Designing a minibinder for a Brevundimonas plasmid stabilization protein

The target is a plasmid stabilization protein from an unclassified Brevundimonas.

Target sequence: MRVILSRRANLDLLGHLDWLSRRSPAAARRTAGDIAAALRLLTQFPHAGSASSMEEREWIIRSGQDGYVAVYRVEANRIVIGRLFHSKQDRTAG

Starting binder: NDDDEENETPEEREERKEEKRRIVKANVKILKELYDKEMKAGNEEEAFSIAMSFFKLIEIIIDIAKSQGLVDEKKDEGVLEFKKIKAEVLAQ

Co-folded model of the target and the binder:
Amino acid sequence: MRVILSRRANLDLLGHLDWLSRRSPAAARRTAGDIAAALRLLTQFPHAGSASSMEEREWIIRSGQDGYVAVYRVEANRIVIGRLFHSKQDRTAG
Amino acid sequence: NDDDEENETPEEREERKEEKRRIVKANVKILKELYDKEMKAGNEEEAFSIAMSFFKLIEIIIDIAKSQGLVDEKKDEGVLEFKKIKAEVLAQ
């Protein structure tokens, strides 16, 4: 099943990697690899994440001391990742 | 919705292509900055590890965009720059 990163999810990812790259190159390296692995797993196991509402699912990505949450939906022939939050990020603000 | 291709005008589609090009370029820039910094510091093993991790991520981003018809691997400068950096890193 194809995985699609929405516009907002791509911006979330870039923001996280840019922030990490300025503070901890090792964390940026680890996060890039862990997110890549998570995206590949979702193509194989689209329902592996936890349902967070009727239409959305969450996939938790652990990366060392950091954590990320991919918020996604499963469509007929694709997975659409709508957001990628840091685990300590306020998800209600957008 | 950025992902709604059925109702999209040609201008909206071109805007989506430009956004994907910027995203690829931004990721390649982060890779290059981190790699060059570690190489300058003499940390060749760390530089290579950074490159390998970012290659995996950038390839997935490109593959996804290509599957949507939003990226041209033969023409988009960010993709061409990525391929050049990858070839240079792997050749050393």

All structures and binding outcomes here are computed predictions, not measurements.

What does I50W do? The binder's I50, on helix 2, rests against the target's R29, and tryptophan puts a broad ring in its place.

Result: Predicted affinity is far lower than for the starting design, with no reliable binding pose. Tryptophan can stack on arginine, but it is probably too bulky here.

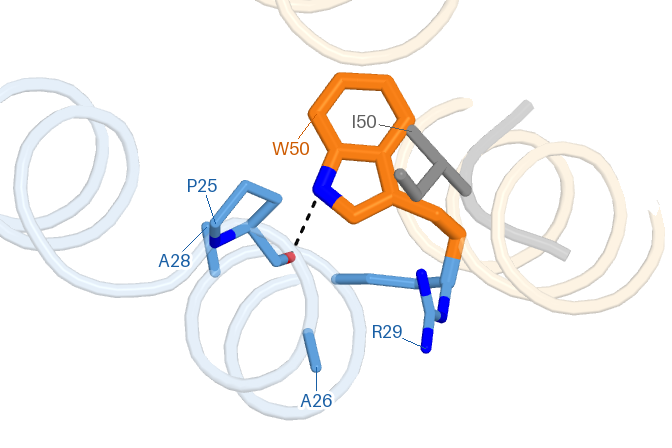
I50W near target P25, A28 and R29, with the old side chain gray, the new one orange and target residues blue. Here and below, any dashes link polar atoms that lie close in one sampled model; the description keeps to bonds found in a majority of the models.

How does L57I fare? The binder's L57, also on helix 2, sits among the target's L13, A32 and A36.

Result: The substitution is predicted to weaken binding greatly, and the pose becomes uncertain. Isoleucine matches leucine in size but branches closer to the backbone, which suggests that shape matters in this hydrophobic patch.

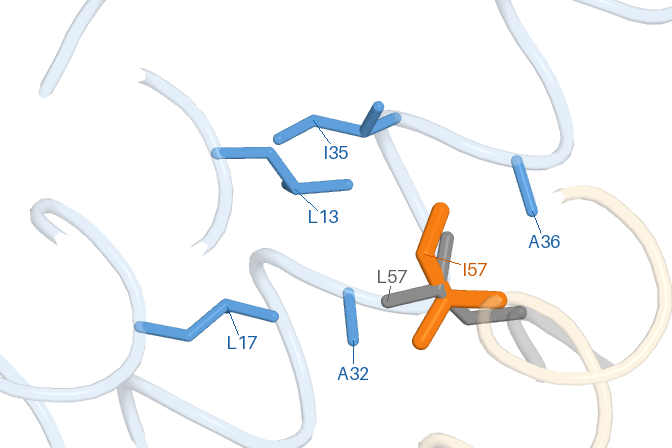
L57I among target L13, L17, A32 and A36.

What about S67R? Toward the end of helix 2, the binder's S67 hydrogen-bonds to the backbone of target R2.

Result: Predicted affinity is lower, and the mutant cannot be placed with confidence. A long, positive side chain may disturb that bond or repel the target's arginine.

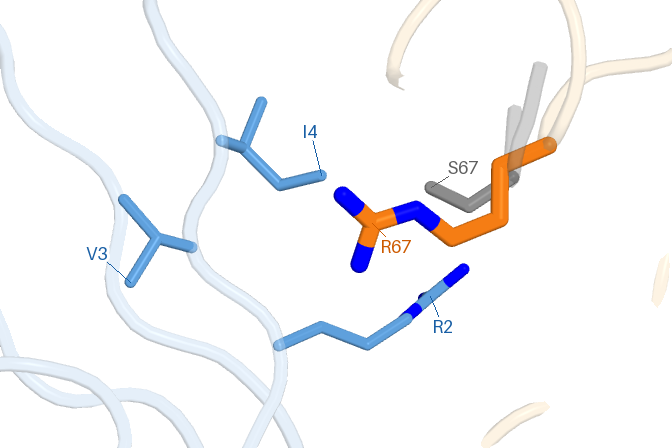
S67R overlaid on the earlier pose, beside target R2, V3 and I4.

What happens when E46K reverses a charge? The binder's E46, on helix 2, forms a salt bridge with target R29.

Result: Predicted affinity falls sharply, and no dependable pose emerges. Lysine likely turns an attraction into a repulsion.

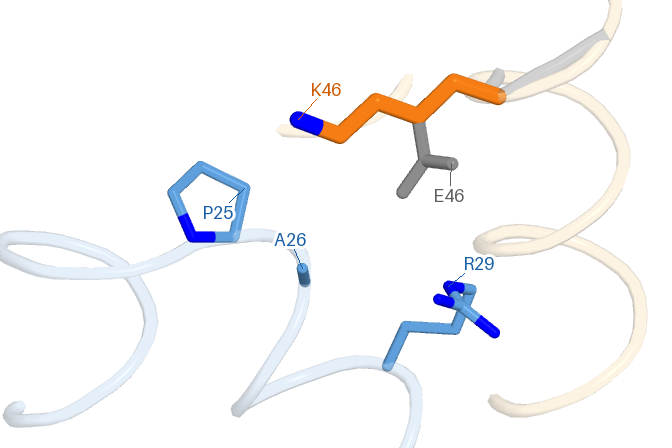
E46K overlaid on the earlier pose, near target P25, A26 and R29.

How does the pair D2E/I23L do? The binder's D2, in the opening loop, touches target R7, while I23 on helix 1 lies against target N10 and L14.

Result: Together they are predicted to weaken binding a great deal. The pose is too uncertain to read contacts from, and neither substitution can be blamed alone.

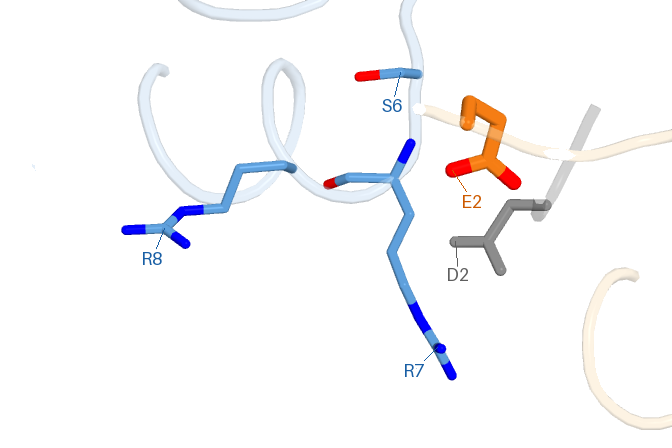
D2E overlaid on the earlier pose, beside target S6, R7 and R8.

What does A26L change? The binder's small A26, on helix 1, meets target L14.

Result: This mutant has much lower predicted affinity and no trustworthy pose. The helices may approach too closely here to admit a leucine. The starting design is still the running best.

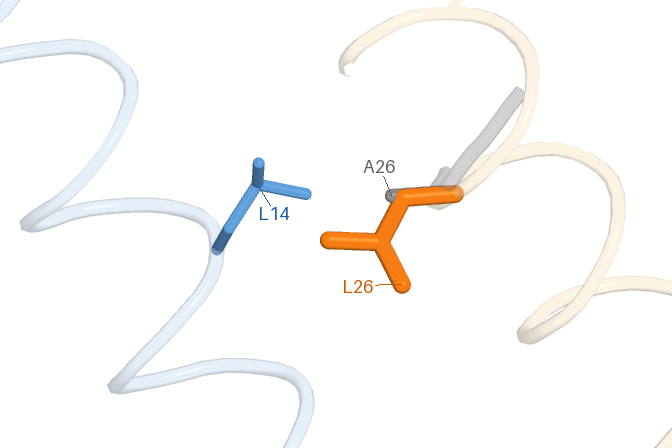
A26L overlaid on the earlier pose, facing target L14.

What about S49G? The binder's S49, on helix 2, only grazes target R29, and glycine removes its side chain.

Result: The substitution is predicted to strengthen binding, and this mutant becomes the running best. G49 still just brushes R29, so the contacts do not explain the gain.

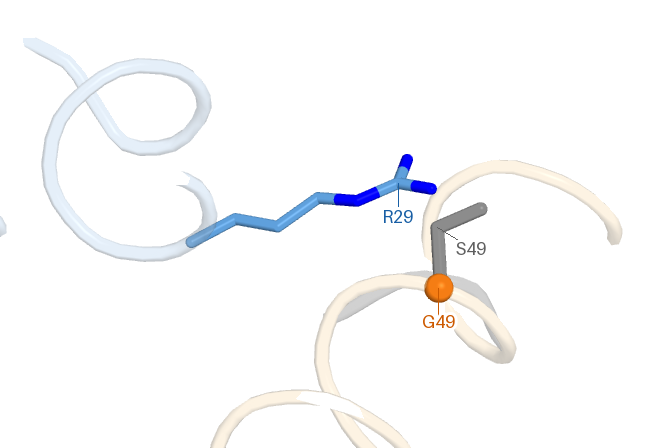
S49G beside target R29.

How does I30K fare? The binder's I30, on helix 1, nestles against target L17 and D18.

Result: Predicted affinity is far below that of the running best, and the pose is unresolved. Lysine could in principle pair with D18, but losing a compact hydrophobic partner for L17 probably matters more.

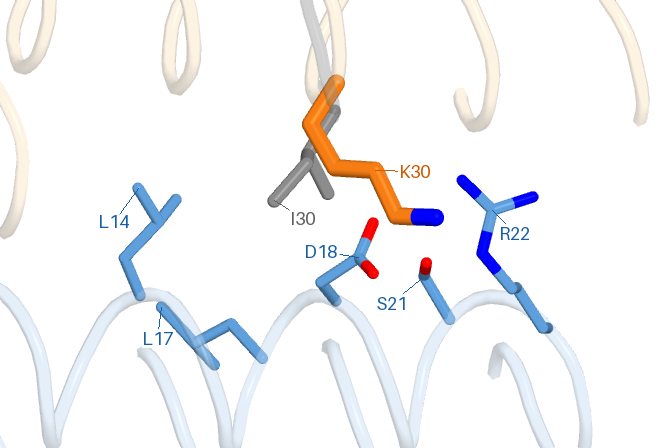
I30K overlaid on the earlier pose, near target L17, D18 and S21.

What does N27Q/I61V do? In the running best, N27 on helix 1 lightly touches target L14 and L17, and I61 on helix 2 skims target L5, N10 and L13.

Result: Predicted affinity is higher, and both substitutions carry forward. Q27 now also grazes target L13, V61 keeps the same light contacts, and the binder's L57 gains packing against target L17. The helices may settle more snugly, though this mutant cannot tell us which substitution is responsible.

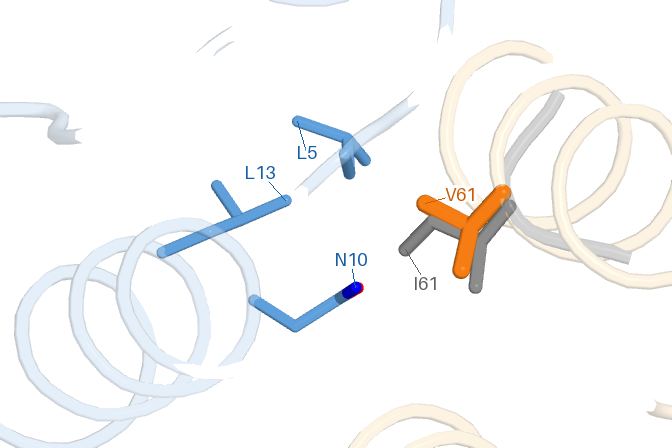
I61V near target L5, N10 and L13.

What happens with K56A? The binder's K56, on helix 2, makes marginal contact with target A36 and R40.

Result: K56A is predicted to strengthen binding and joins the running best. Alanine has the same faint contacts, so the benefit may come from removing a positive charge near R40, or from alanine's preference for helices.

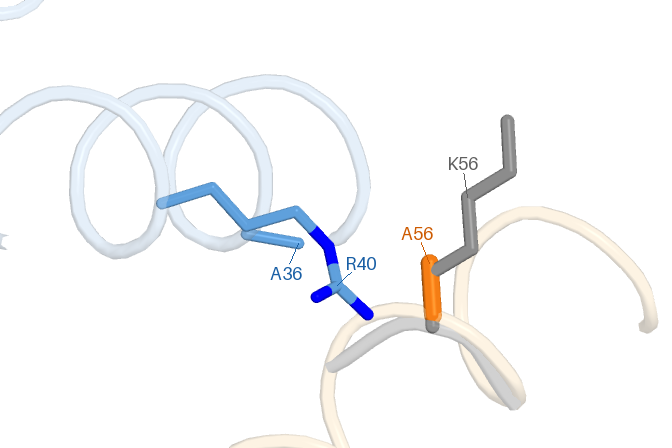
K56A beside target A36 and R40.

What if Q27N restores the original residue? The binder's Q27 sits just within reach of target L13, L14 and L17.

Result: Predicted affinity drops steeply, so Q27 stays. Asparagine no longer reaches L13, and packing is lost between binder I23 and target L11 and between binder F54 and target A28. Glutamine's extra length seems to support the wider interface despite its own light contacts.

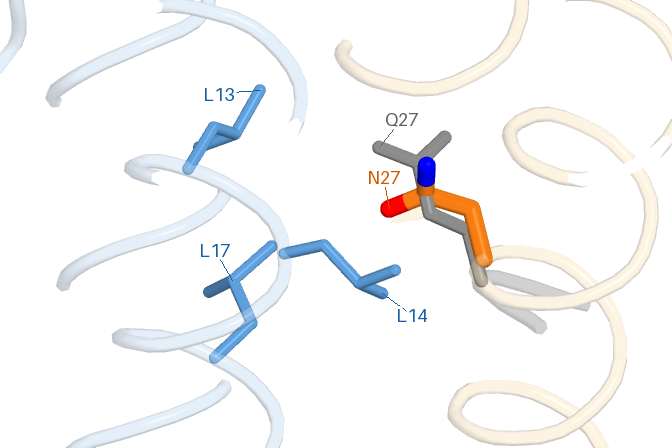
Q27N near target L13, L14 and L17.

How does I30V do? The binder's I30 still presses against target L17 and D18, and valine is one carbon smaller.

Result: The substitution is predicted to weaken binding substantially. V30 only skims target L17, D18 and S21, and appears too short to fill the space.

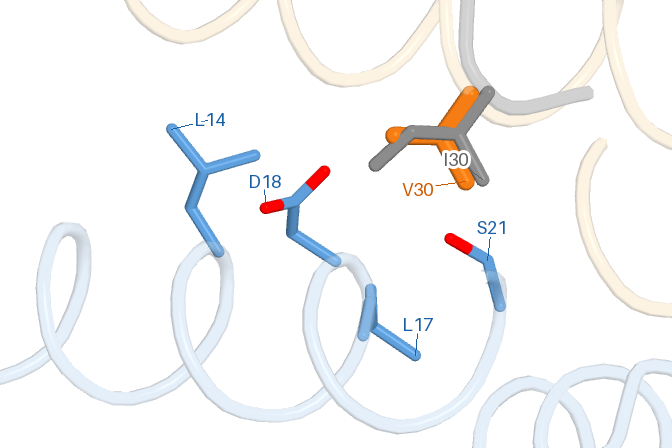
I30V facing target L17, D18 and S21.

What does I50W do in the current running best? The binder has changed elsewhere, but its I50 still lies against target R29.

Result: Once again predicted affinity is far lower, with no reliable pose. The intervening substitutions apparently make no room for the ring.

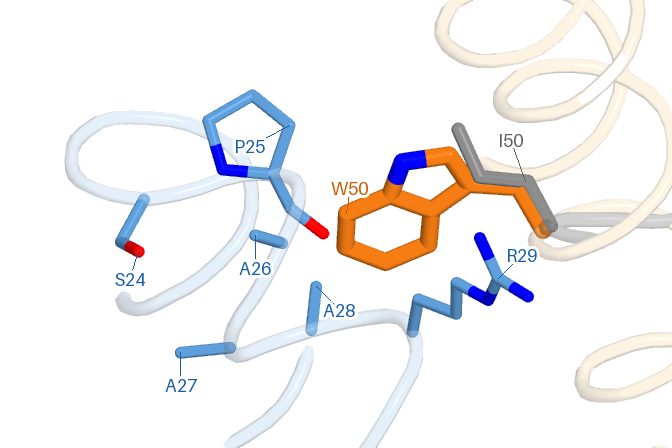
I50W overlaid on the earlier pose, near target P25, A28 and R29.

What about I64S? The binder's I64, on helix 2, covers V3, I4 and L5 on a target strand, and serine is small and polar.

Result: Predicted affinity is higher, making this mutant the running best. S64 hydrogen-bonds to the backbone of target L5, and the binder's V61 now packs against L5 too. Exposed strand backbone can pair with a hydroxyl, and the smaller side chain may let the helix draw closer.

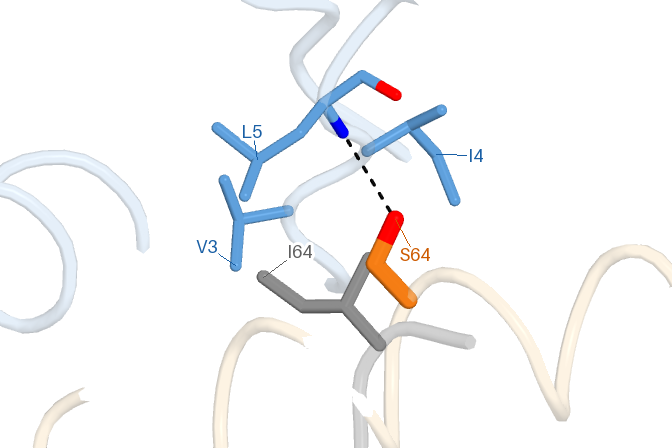
I64S beside target V3, I4 and L5.

What happens with I30A? Alanine leaves a single methyl group where the binder's I30 meets target L17 and D18.

Result: Binding is predicted to weaken greatly. A30 merely brushes target S21, and the binder's F54 loses its packing on L17. As with lysine and valine, the likely cost is the loss of isoleucine's close hydrophobic fit.

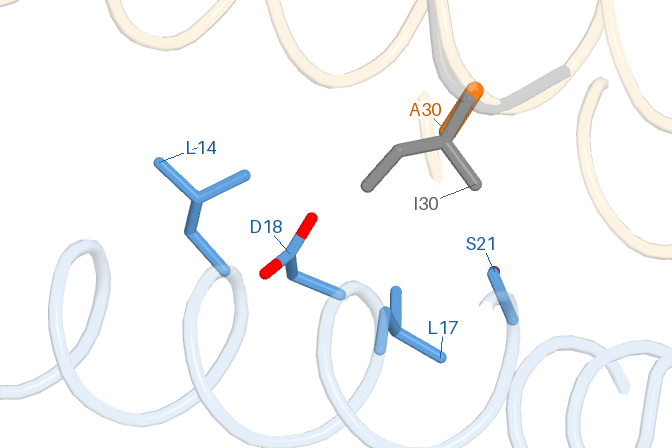
I30A facing target L17, D18 and S21.

How does F54Y/V61A fare? On the binder's helix 2, F54 lies against target L17, A28 and A32, and V61 against target L5.

Result: Predicted affinity is lower, and the running best stands. Y54 keeps those contacts and adds a hydrogen bond to the backbone of L17, while A61 only grazes target L5, N10 and L13. Binder K20, I23 and Q27 gain packing on target N10, L14 and L17 respectively, but binder L34 and E46 lose theirs on target P25 and R29. The losses may outweigh the gains, although the two substitutions cannot be judged separately.

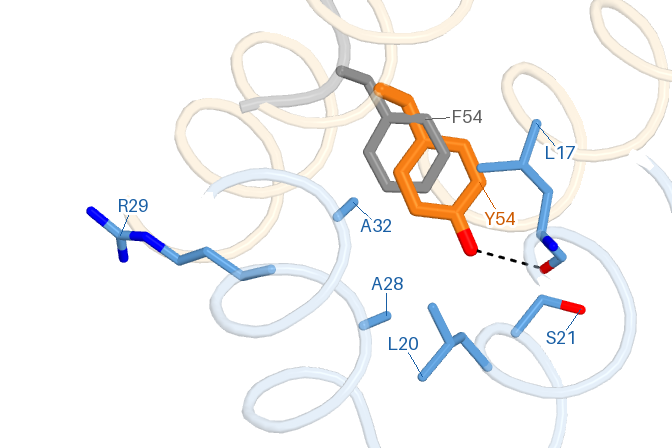
F54Y among target L17, A28 and A32.

The best design overall is N27Q/S49G/K56A/I61V/I64S, with a confidently modelled interface and far higher predicted affinity than the start.

Final binder: NDDDEENETPEEREERKEEKRRIVKAQVKILKELYDKEMKAGNEEEAFGIAMSFFALIEIVIDSAKSQGLVDEKKDEGVLEFKKIKAEVLAQ

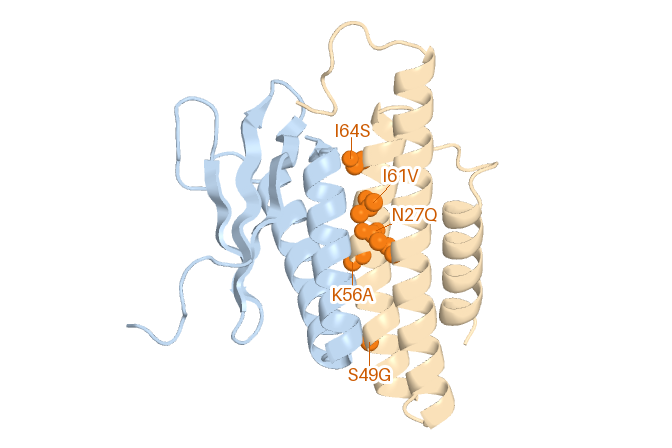
The final complex, with the target pale blue, the binder pale orange and side chains that differ from the start as orange spheres.

The predictions favor a binder that fits closely over the target's hydrophobic helical surface. Binder I30, F54 and L57 converge on target L17, with F54 and L57 also covering A32. Position 30 prefers isoleucine to anything shorter or charged that was tried, 57 prefers leucine to isoleucine, and 27 prefers glutamine to asparagine. Target R29 is best met by an acidic residue at binder position 46 and isoleucine at 50.

Elsewhere the predictions favor small binder residues: alanine at 26 and 56, glycine at 49, and at 64 a serine that can hydrogen-bond to the target's strand. They argue against extra bulk at 26 and 50, and against positive charges at 46, 56 and 67, each of which lies near a target arginine.